The target is ribonuclease HI from Pasteurella multocida.

Target sequence: MQKQIEIFTDGSCLGNPGPGGIGVLLRYKQHEKQISAGYFLTTNNRMELRAVIEALNTLKEPCSVTLHSDSQYMKNGITKWIFNWKKNNWKASTGKPVKNQDLWIQLDQAIQRHHINWQWVKGHSGHIENEICDQLAKAGAENPTLQDVGYQPE

Starting nanobody, numbered sequentially rather than by an antibody scheme: QWQLVESGGGLVQAGGSLRLSCTASGFTFSRAVNGWYRQTAGNEREWVAFIGRGGNTAYADSVKGRFTISRDNAKNTVYLQMNSLKPEDTAVYYCATFSYGLGGKVSWGQGTPVTVSS

Co-folded model of the target and the binder:
């Protein structure tokens, strides 16, 4: 018997690359938790991945999670690319590491701890939870406190 | 409309100091992340330092302990104090501003050249 958790996430990045942030809303029954964090130098795709990683890492036990995201990049990775990446030791066809390999490995580990029901939403849908996460991510980006460890600027 | 103007560059001997300034006109820094970048010929711009809306700072490893970013919101000015300068610090230095109020894109100054002689 697993807890049923609803998670909403968003990532944002100024400049891209530039300062970025994550926004998370976790809901369990009538309890809600919000996360906002900012990173000095990052990308939009890294913030989309990091938002989910941080959300799942707050869970202290295996859960059944309904996870809402509007990230097409993450959707493609989760539903299409990840099988071959794991088979090829996280390397692209060039022999170089898959872009954002560090976060993809962390995400893969985090999703394996839980039962994830992905809800891929269209951006700008107007739902209150998505708007809250958008504002949390933007607030993080405007006031960064963290380094995006593993980000290598070109 | 608005613009960023860098100043304070020049020629300095190794071990010396310079203070760069970047002043915005037509807009305020109150909701912005500000940064300094530098560029040598034939290379991409390299990040040097950021200062966030709340005053938090971050630095590239190559400049930690030698460079200090600061901001005076009343003067709409960001500073880069560069101490213990080395010849490898020679570059054109660019001020950068990041804000959702500017469409989320980075805005750049024109650059101020810094030359550190041995």
């Amino acid at each position: 018997m697993q807890k049923q958790i609803e998670i909403f996430t968003d990532g944002s990045c100024l400049g891209n690359p530039g300062p970025g942030g994550i926004g998370v809303l976790l809901r369990y029954k009538q309890h809600e938790k919000q996360i906002s964090a900012g990173y000095f130098l990052t990308t939009n795709n890294r913030m989309e991945l990091r938002a989910v990683i941080e959300a799942l890492n707050t869970l202290k036990e295996p859960c059944s999670v309904t996870l809402h995201s509007d990230s097409q990049y993450m959707k493609n990775g989760i539903t299409k690319w990840i099988f071959n990446w794991k088979k090829n030791n996280w390397k692209a066809s060039t022999g170089k590491p898959v872009k954002n390999q560090d976060l993809w490995i962390q995400l893969d580990q985090a999703i394996q701890r839980h039962h994830i029901n992905w809800q891929w939403v269209k951006g700008h849908s107007g739902h209150i939870e998505n708007e809250i996460c958008d504002q949390l991510a933007k607030a993080g980006a405007e006031n960064p406190t963290l380094q995006d460890v593993g980000y290598q600027p070109e | 409309q608005w613009q960023l103007v860098e100043s304070g560059g020049g020629l300095v001997q190794a071990g010396g100091s310079l203070r760069l300034s970047c002043t915005a006109s037509g807009f305020t820094f109150s909701r912005a992340v500000n940064g300094w970048y530098r560029q040598t010929a034939g290379n991409e711009r390299e990040w040097v330092a950021f200062i966030g809306r709340g005053g938090n700072t971050a630095y590239a490893d190559s400049v930690k302990g030698r460079f200090t970013i600061s901001r005076d919101n009343a003067k709409n000015t960001v500073y880069l104090q560069m101490n213990s300068l080395k010849p490898e610090d020679t570059a054109v230095y660019y001020c950068a501003t990041f804000s959702y109020g500017l469409g989320g894109k980075v805005s750049w100054g024109q650059g101020t050249p810094v030359t550190v002689s041995s």

All structures and outcomes here are computed, not measured, and reflect how the predicted binding interface is rated.

## Trial 1: Position 54

The binder's Gly54, in CDR2, hydrogen-bonds through its backbone to the target's Asn143. What happens with asparagine in place of Gly54?

Result: The design ranks about the same, and the swap is not kept. Asn54 retains the backbone bond and adds packing and a side-chain hydrogen bond to target Asn143, so extra contacts alone do not guarantee a gain.

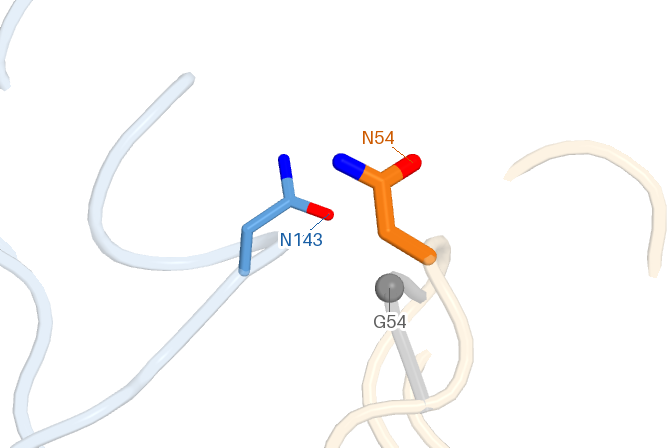
Asparagine (orange) in place of Gly54 (gray), with target Asn143 (blue). Throughout, dashed lines are the polar contacts of just the one model drawn; only those that persist from model to model count as bonds in the text.

## Trial 2: Positions 52, 54, 56 and 104

Binder Gly52 grazes target Phe40, Glu142 and Pro144, while binder Gly54, Asn56 and Gly104 hydrogen-bond to target Asn143, Pro144 and Gly15, respectively. What follows from serine in place of Gly52, alanine in place of Asn56, and asparagine in place of both Gly54 and Gly104?

Result: The modelled interface deteriorates. Ser52 and Asn54 gain contacts around target Asn143, but the bonds to the backbone of target Pro144 and Gly15 disappear. Those losses may outweigh the gains.

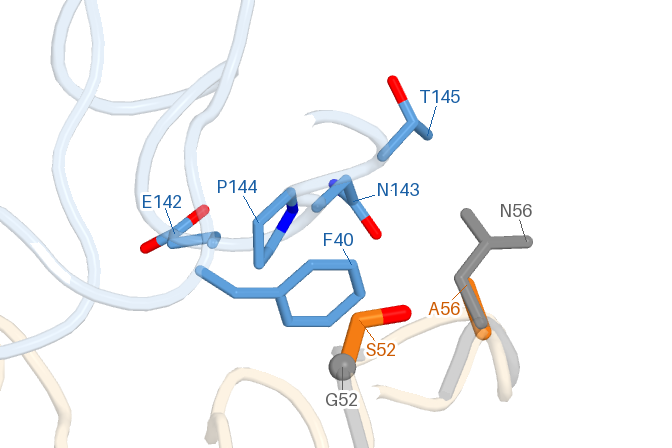
Serine in place of Gly52 and alanine in place of Asn56, with target Phe40 and Glu142 through Thr145.

## Trial 3: Position 31

Binder Arg31, in CDR1, forms a salt bridge with target Glu142. How does lysine in place of Arg31 compare?

Result: It ranks slightly lower. Lys31 scarcely reaches the glutamate, and binder Asn56 loses its bond to target Pro144. Lysine preserves the charge, but its shorter side chain probably cannot preserve the bridge.

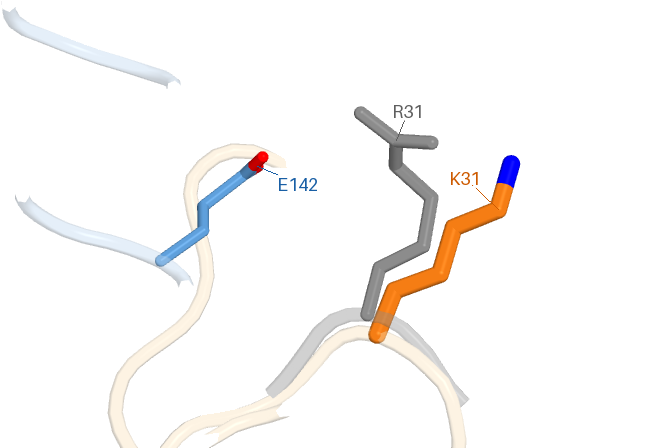
Lysine in place of Arg31, with target Glu142.

## Trial 4: Positions 31, 50, 53 and 106

Binder Arg31 and Arg53 form salt bridges with target Glu142, binder Phe50 rests against target Phe40 and Leu41, and binder Val106 brushes target Gly15. What about glutamate in place of Arg31, isoleucine in place of Phe50, and tyrosine in place of both Arg53 and Val106?

Result: This is expected to be a far weaker binder, and its placement on the target is uncertain. Removing both positive partners of Glu142 while adding a negative charge is a plausible cause, though no swap is isolated.

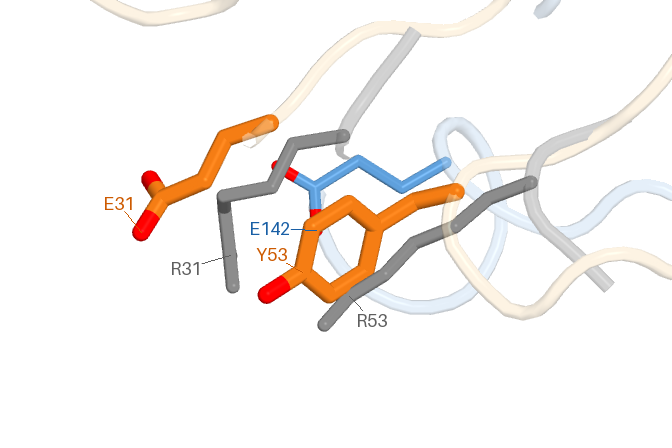
Tyrosine in place of Arg53 and glutamate in place of Arg31, with target Glu142.

## Trial 5: Position 106

Binder Val106, in CDR3, makes only glancing contact with target Gly15. What does proline in place of Val106 do?

Result: The swap is predicted to be harmless, but is not carried forward. Pro106 also just grazes Gly15. Binder Phe50 gains contact with target Pro19, and binder Asn56 shifts its hydrogen bond from target Pro144 to Asn143, apparently an even trade.

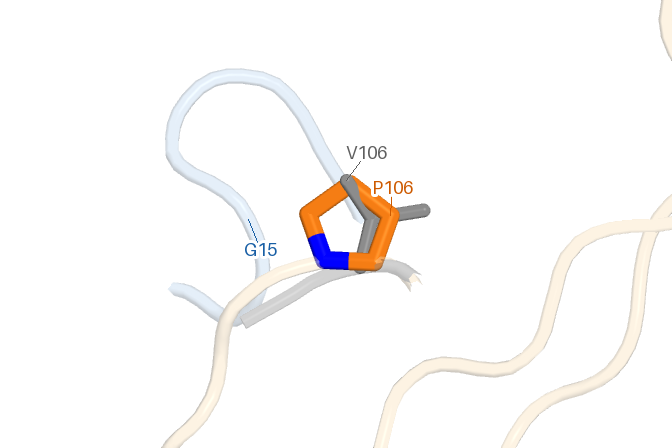
Proline in place of Val106, with target Gly15.

## Trial 6: Positions 33, 54, 103 and 104

Binder Val33 nestles against target Pro19, Glu142 and Pro144. Binder Gly54 and Gly104 hydrogen-bond to target Asn143 and Gly15, respectively, while binder Gly103 has no lasting contact. What comes of tyrosine in place of Val33, serine in place of Gly103, and asparagine in place of both Gly54 and Gly104?

Result: The design ranks far lower, with no reliable binding arrangement. Tyrosine may be too large for the space valine fills, but the combined swaps leave that unproven.

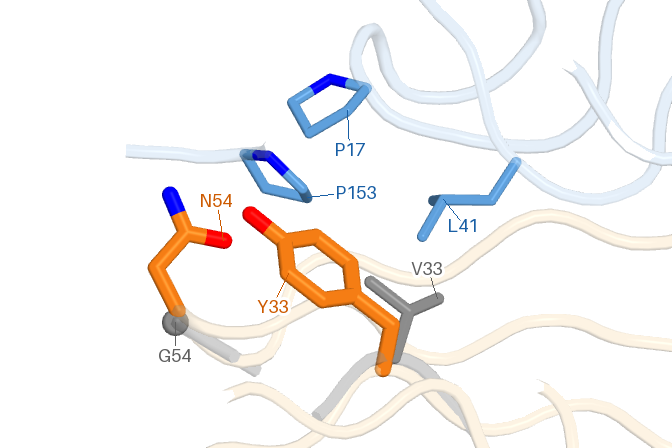
Tyrosine in place of Val33 and asparagine in place of Gly54, old binder overlaid on the new pose, with target Pro17, Leu41 and Pro153.

## Trial 7: Positions 31, 52, 98 and 101

Binder Phe98 lies against target Leu14, Gly15 and Pro19, and binder Arg31 pairs with target Glu142. The binder's Gly52 only skims the target, and its Gly101 makes no regular contact. How does the design fare with lysine in place of Arg31, serine in place of Gly52, and arginine in place of both Phe98 and Gly101?

Result: The modelled interface deteriorates sharply, leaving no trustworthy contacts to inspect. A charge on the nonpolar patch beneath Phe98 is one possible reason, although the other swaps may contribute.

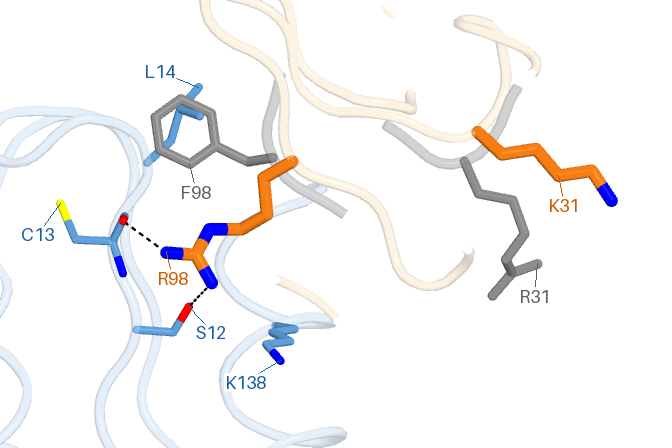
Arginine in place of Phe98 and lysine in place of Arg31, old binder overlaid on the new pose, with target Ser12, Cys13, Leu14 and Lys138.

## Trial 8: Positions 50, 53, 54 and 106

The starting nanobody is still the best design so far. Its Phe50 contacts target Phe40 and Leu41, its Arg53 pairs with target Glu142, its Gly54 bonds to target Asn143, and its Val106 grazes target Gly15. What happens with glutamate in place of Phe50, lysine in place of Arg53, asparagine in place of Gly54 and proline in place of Val106?

Result: The design ranks slightly higher, and all four swaps are carried forward. Glu50 touches target Phe40 but not Leu41, and Lys53 retains the salt bridge and backbone bond to target Glu142. Asn54 adds packing and a hydrogen bond to target Asn143, and Pro106 settles against target Gly15. Binder Arg31 loses its salt bridge, which the new contacts may offset, but no single swap can take the credit.

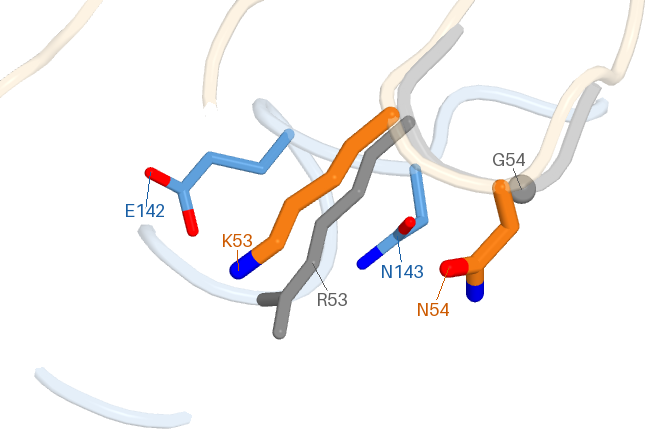
Lysine in place of Arg53 and asparagine in place of Gly54, with target Glu142 and Asn143.

## Trial 9: Position 58

Binder Ala58, in CDR2, sits against target Phe40. What is the effect of leucine in place of Ala58?

Result: The swap is predicted to be harmful. Leu58 reaches target Gln147 as well as Phe40, but binder Lys53 and Asn54 lose their packing against target Glu142 and Asn143. The larger side chain may nudge the loop out of position.

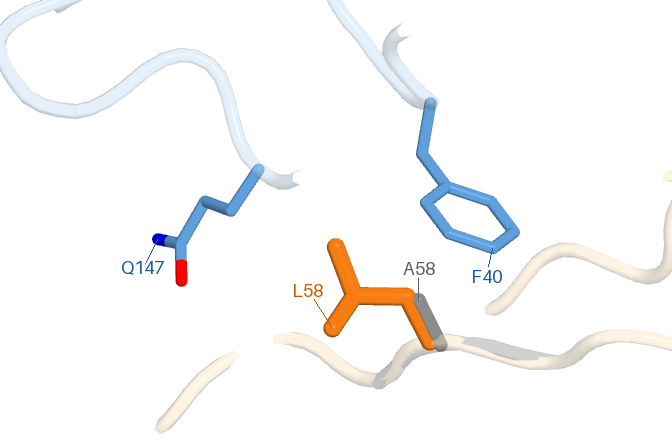
Leucine in place of Ala58, with target Phe40 and Gln147.

## Trial 10: Position 31 again

In the best design so far, Arg31 only brushes target Glu142. What does lysine in place of Arg31 do in this setting?

Result: The modelled interface improves, and the swap is kept. Lys31 itself still hardly meets the target, but binder Asn54 trades its side-chain bond to target Asn143 for bonds to the backbone of Asn143 and Pro144. The benefit seems indirect, and unlike in trial 3, there is no salt bridge at position 31 to lose.

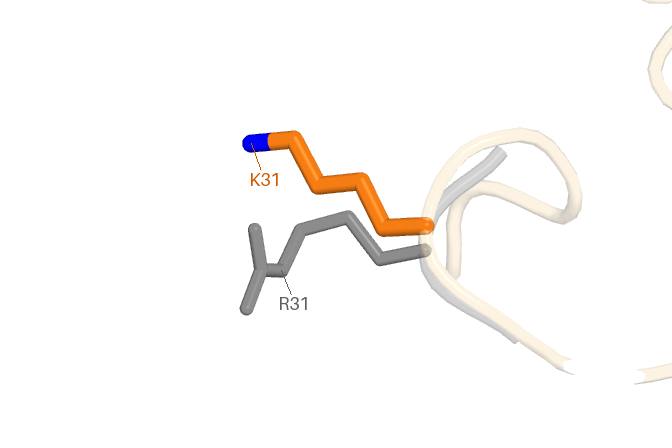
Lysine in place of Arg31, with no target residue close enough to draw.

## Trial 11: Leucine at 54

Binder Asn54 now lies against target Asn143 and hydrogen-bonds to it and to Pro144. How does leucine in place of Asn54 fare?

Result: A weaker binder is expected. Leu54 still touches Asn143 but makes none of the hydrogen bonds, even the backbone bond that glycine makes. Similar size apparently cannot replace that polar fit.

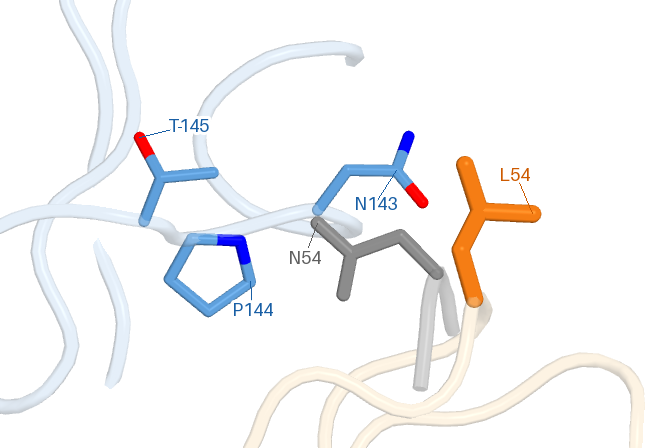
Leucine in place of Asn54, with target Asn143, Pro144 and Thr145.

## Trial 12: Methionine at 54

Starting again from binder Asn54 and its bonds to target Asn143 and Pro144, what about flexible methionine in place of Asn54?

Result: The design ranks far lower and cannot be placed reliably on the target. Like leucine, methionine lacks asparagine's amide, but the contacts do not explain why its penalty is so much larger.

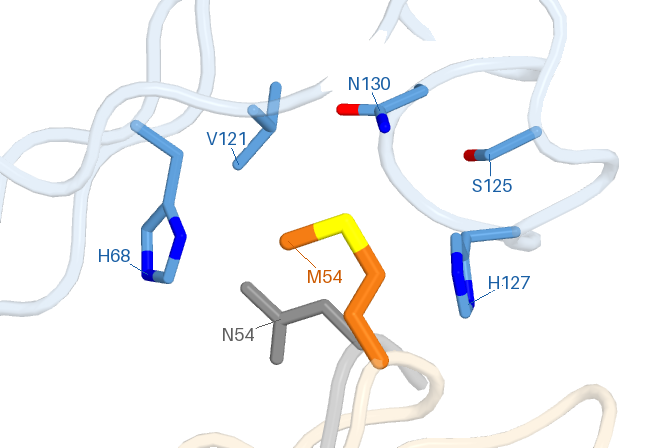
Methionine in place of Asn54, old binder overlaid on the new pose, with target His68, Val121, Ser125, His127 and Asn130.

## Trial 13: Position 98

Binder Phe98, in CDR3, covers target Leu14, Gly15 and Pro19. What changes with tyrosine in place of Phe98?

Result: The ranking is essentially unchanged, and Phe98 stays. Tyrosine holds the same contacts and adds target Gly18, suggesting that the shared aromatic ring is what matters.

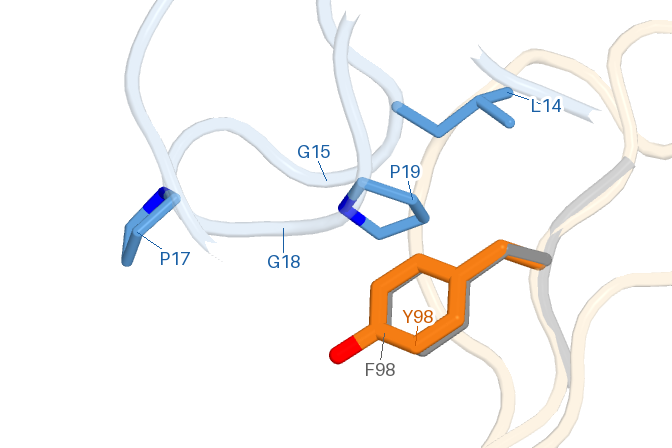
Tyrosine in place of Phe98, with target Leu14, Gly15, Pro17, Gly18 and Pro19.

## Trial 14: Position 104

Binder Gly104, in CDR3, bonds backbone to backbone with target Gly15. What follows from asparagine in place of Gly104?

Result: The swap is predicted to be harmless, though it is not adopted. The bond survives and Asn104 gains contact with target Leu14, while binder Asn56 loses its packing against target Phe40. These changes may cancel.

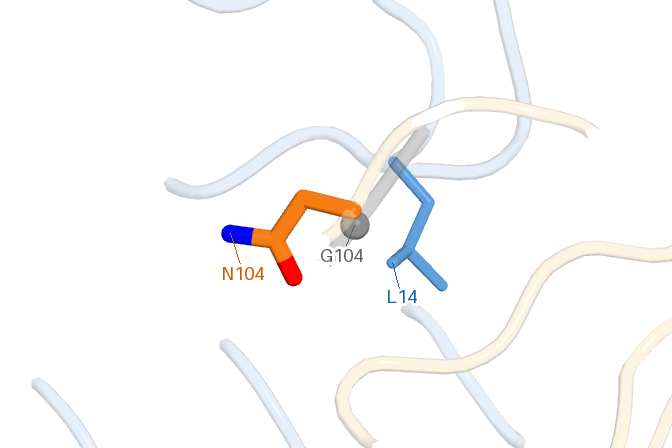
Asparagine in place of Gly104, with target Leu14.

## Trial 15: Position 29

Binder Phe29, in CDR1, has no consistent contact with the target. What does leucine in place of Phe29 do?

Result: This is expected to be a stronger binder and becomes the best design so far. Leu29 also stays off the target, yet binder Tyr100 gains a backbone hydrogen bond to target Glu142. Altered packing within the nanobody may let CDR3 sit differently.

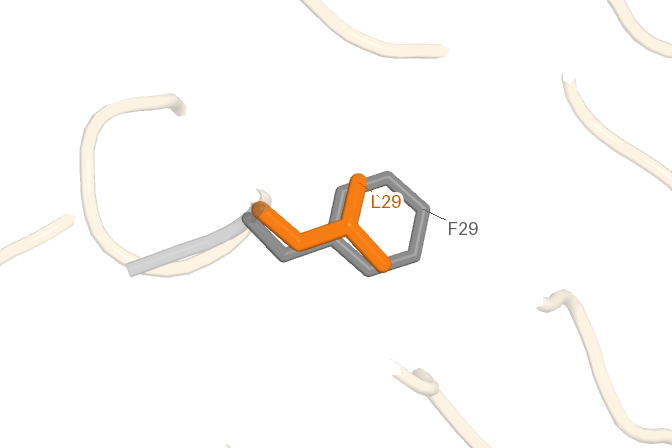
Leucine in place of Phe29, with no target residue near enough to show.

## Trial 16: Position 52

Binder Gly52, in CDR2, lightly touches target Glu142 and Pro144. What happens with tryptophan in place of Gly52?

Result: The swap is predicted to be very harmful, and no dependable pose emerges. There is probably too little room here for so large a ring system.

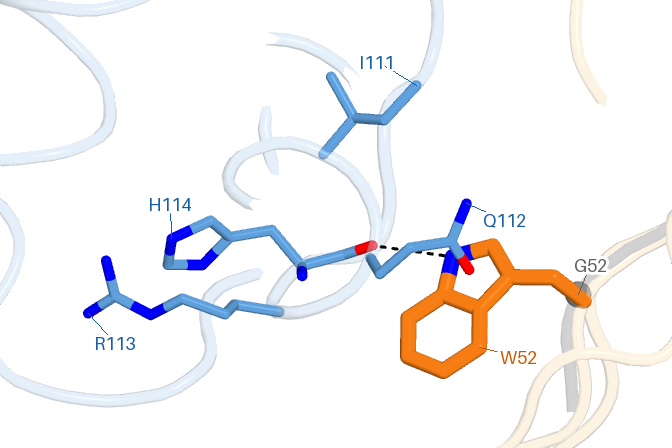
Tryptophan in place of Gly52, old binder overlaid on the new pose, with target Ile111 through His114.

## Trial 17: Position 50

Binder Glu50, in CDR2, rests on target Phe40. How does the original phenylalanine in place of Glu50 compare?

Result: It ranks lower, so Glu50 stays. Phe50 contacts target Pro19, Phe40 and Leu41, but binder Tyr100 loses its backbone bond to target Glu142, and binder Pro106 its packing against target Gly15. More local contact seems to come at the expense of CDR3's fit.

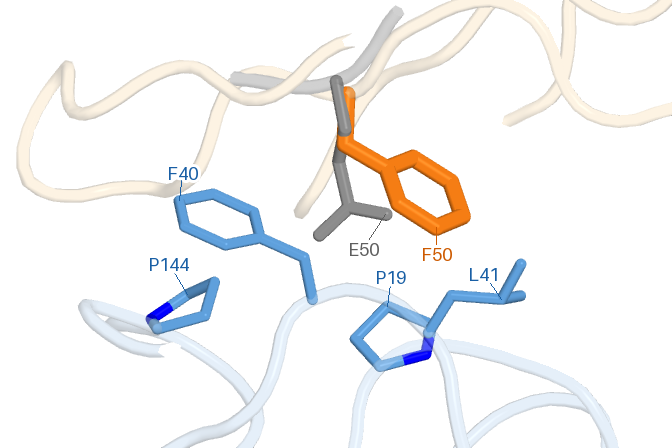
Phenylalanine in place of Glu50, with target Pro19, Phe40, Leu41 and Pro144.

## What the predictions favor

The best design overall comes from trial 15 and ranks far higher than the start. It carries Leu29, Lys31, Glu50, Lys53, Asn54 and Pro106.

Final sequence: QWQLVESGGGLVQAGGSLRLSCTASGFTLSKAVNGWYRQTAGNEREWVAEIGKNGNTAYADSVKGRFTISRDNAKNTVYLQMNSLKPEDTAVYYCATFSYGLGGKPSWGQGTPVTVSS

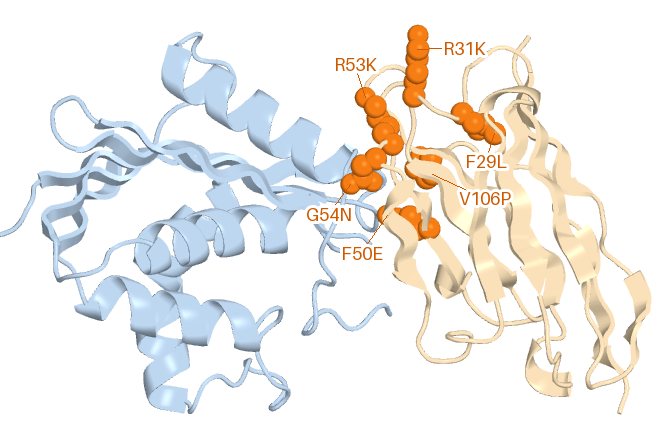
The final complex, with the target pale blue, the binder pale orange and the side chains that differ from the start as orange spheres.

Along the target's Glu142 to Pro144, the predictions favor a positive side chain at binder position 53 and hydrogen-bonding asparagines at 54 and 56, with compact Val33 alongside. Around target Leu14, Gly15 and Pro19, they favor an aromatic ring at binder position 98, supported by a backbone bond from 104 and contact from Pro106. Binder Tyr100 spans target Ser12, Leu14 and the helix bearing Lys138, Ala141 and Glu142, and binder Trp47 covers target Leu41, though neither is varied.

Beside target Phe40, the predictions prefer glutamate to phenylalanine at binder position 50 and alanine to leucine at 58. They also favor binder Leu29 and, once the salt bridge at 31 is gone, Lys31, both apparently acting indirectly. They disfavor bulk at 52, leucine or methionine at 54, and added local contact that costs the binder its hold elsewhere.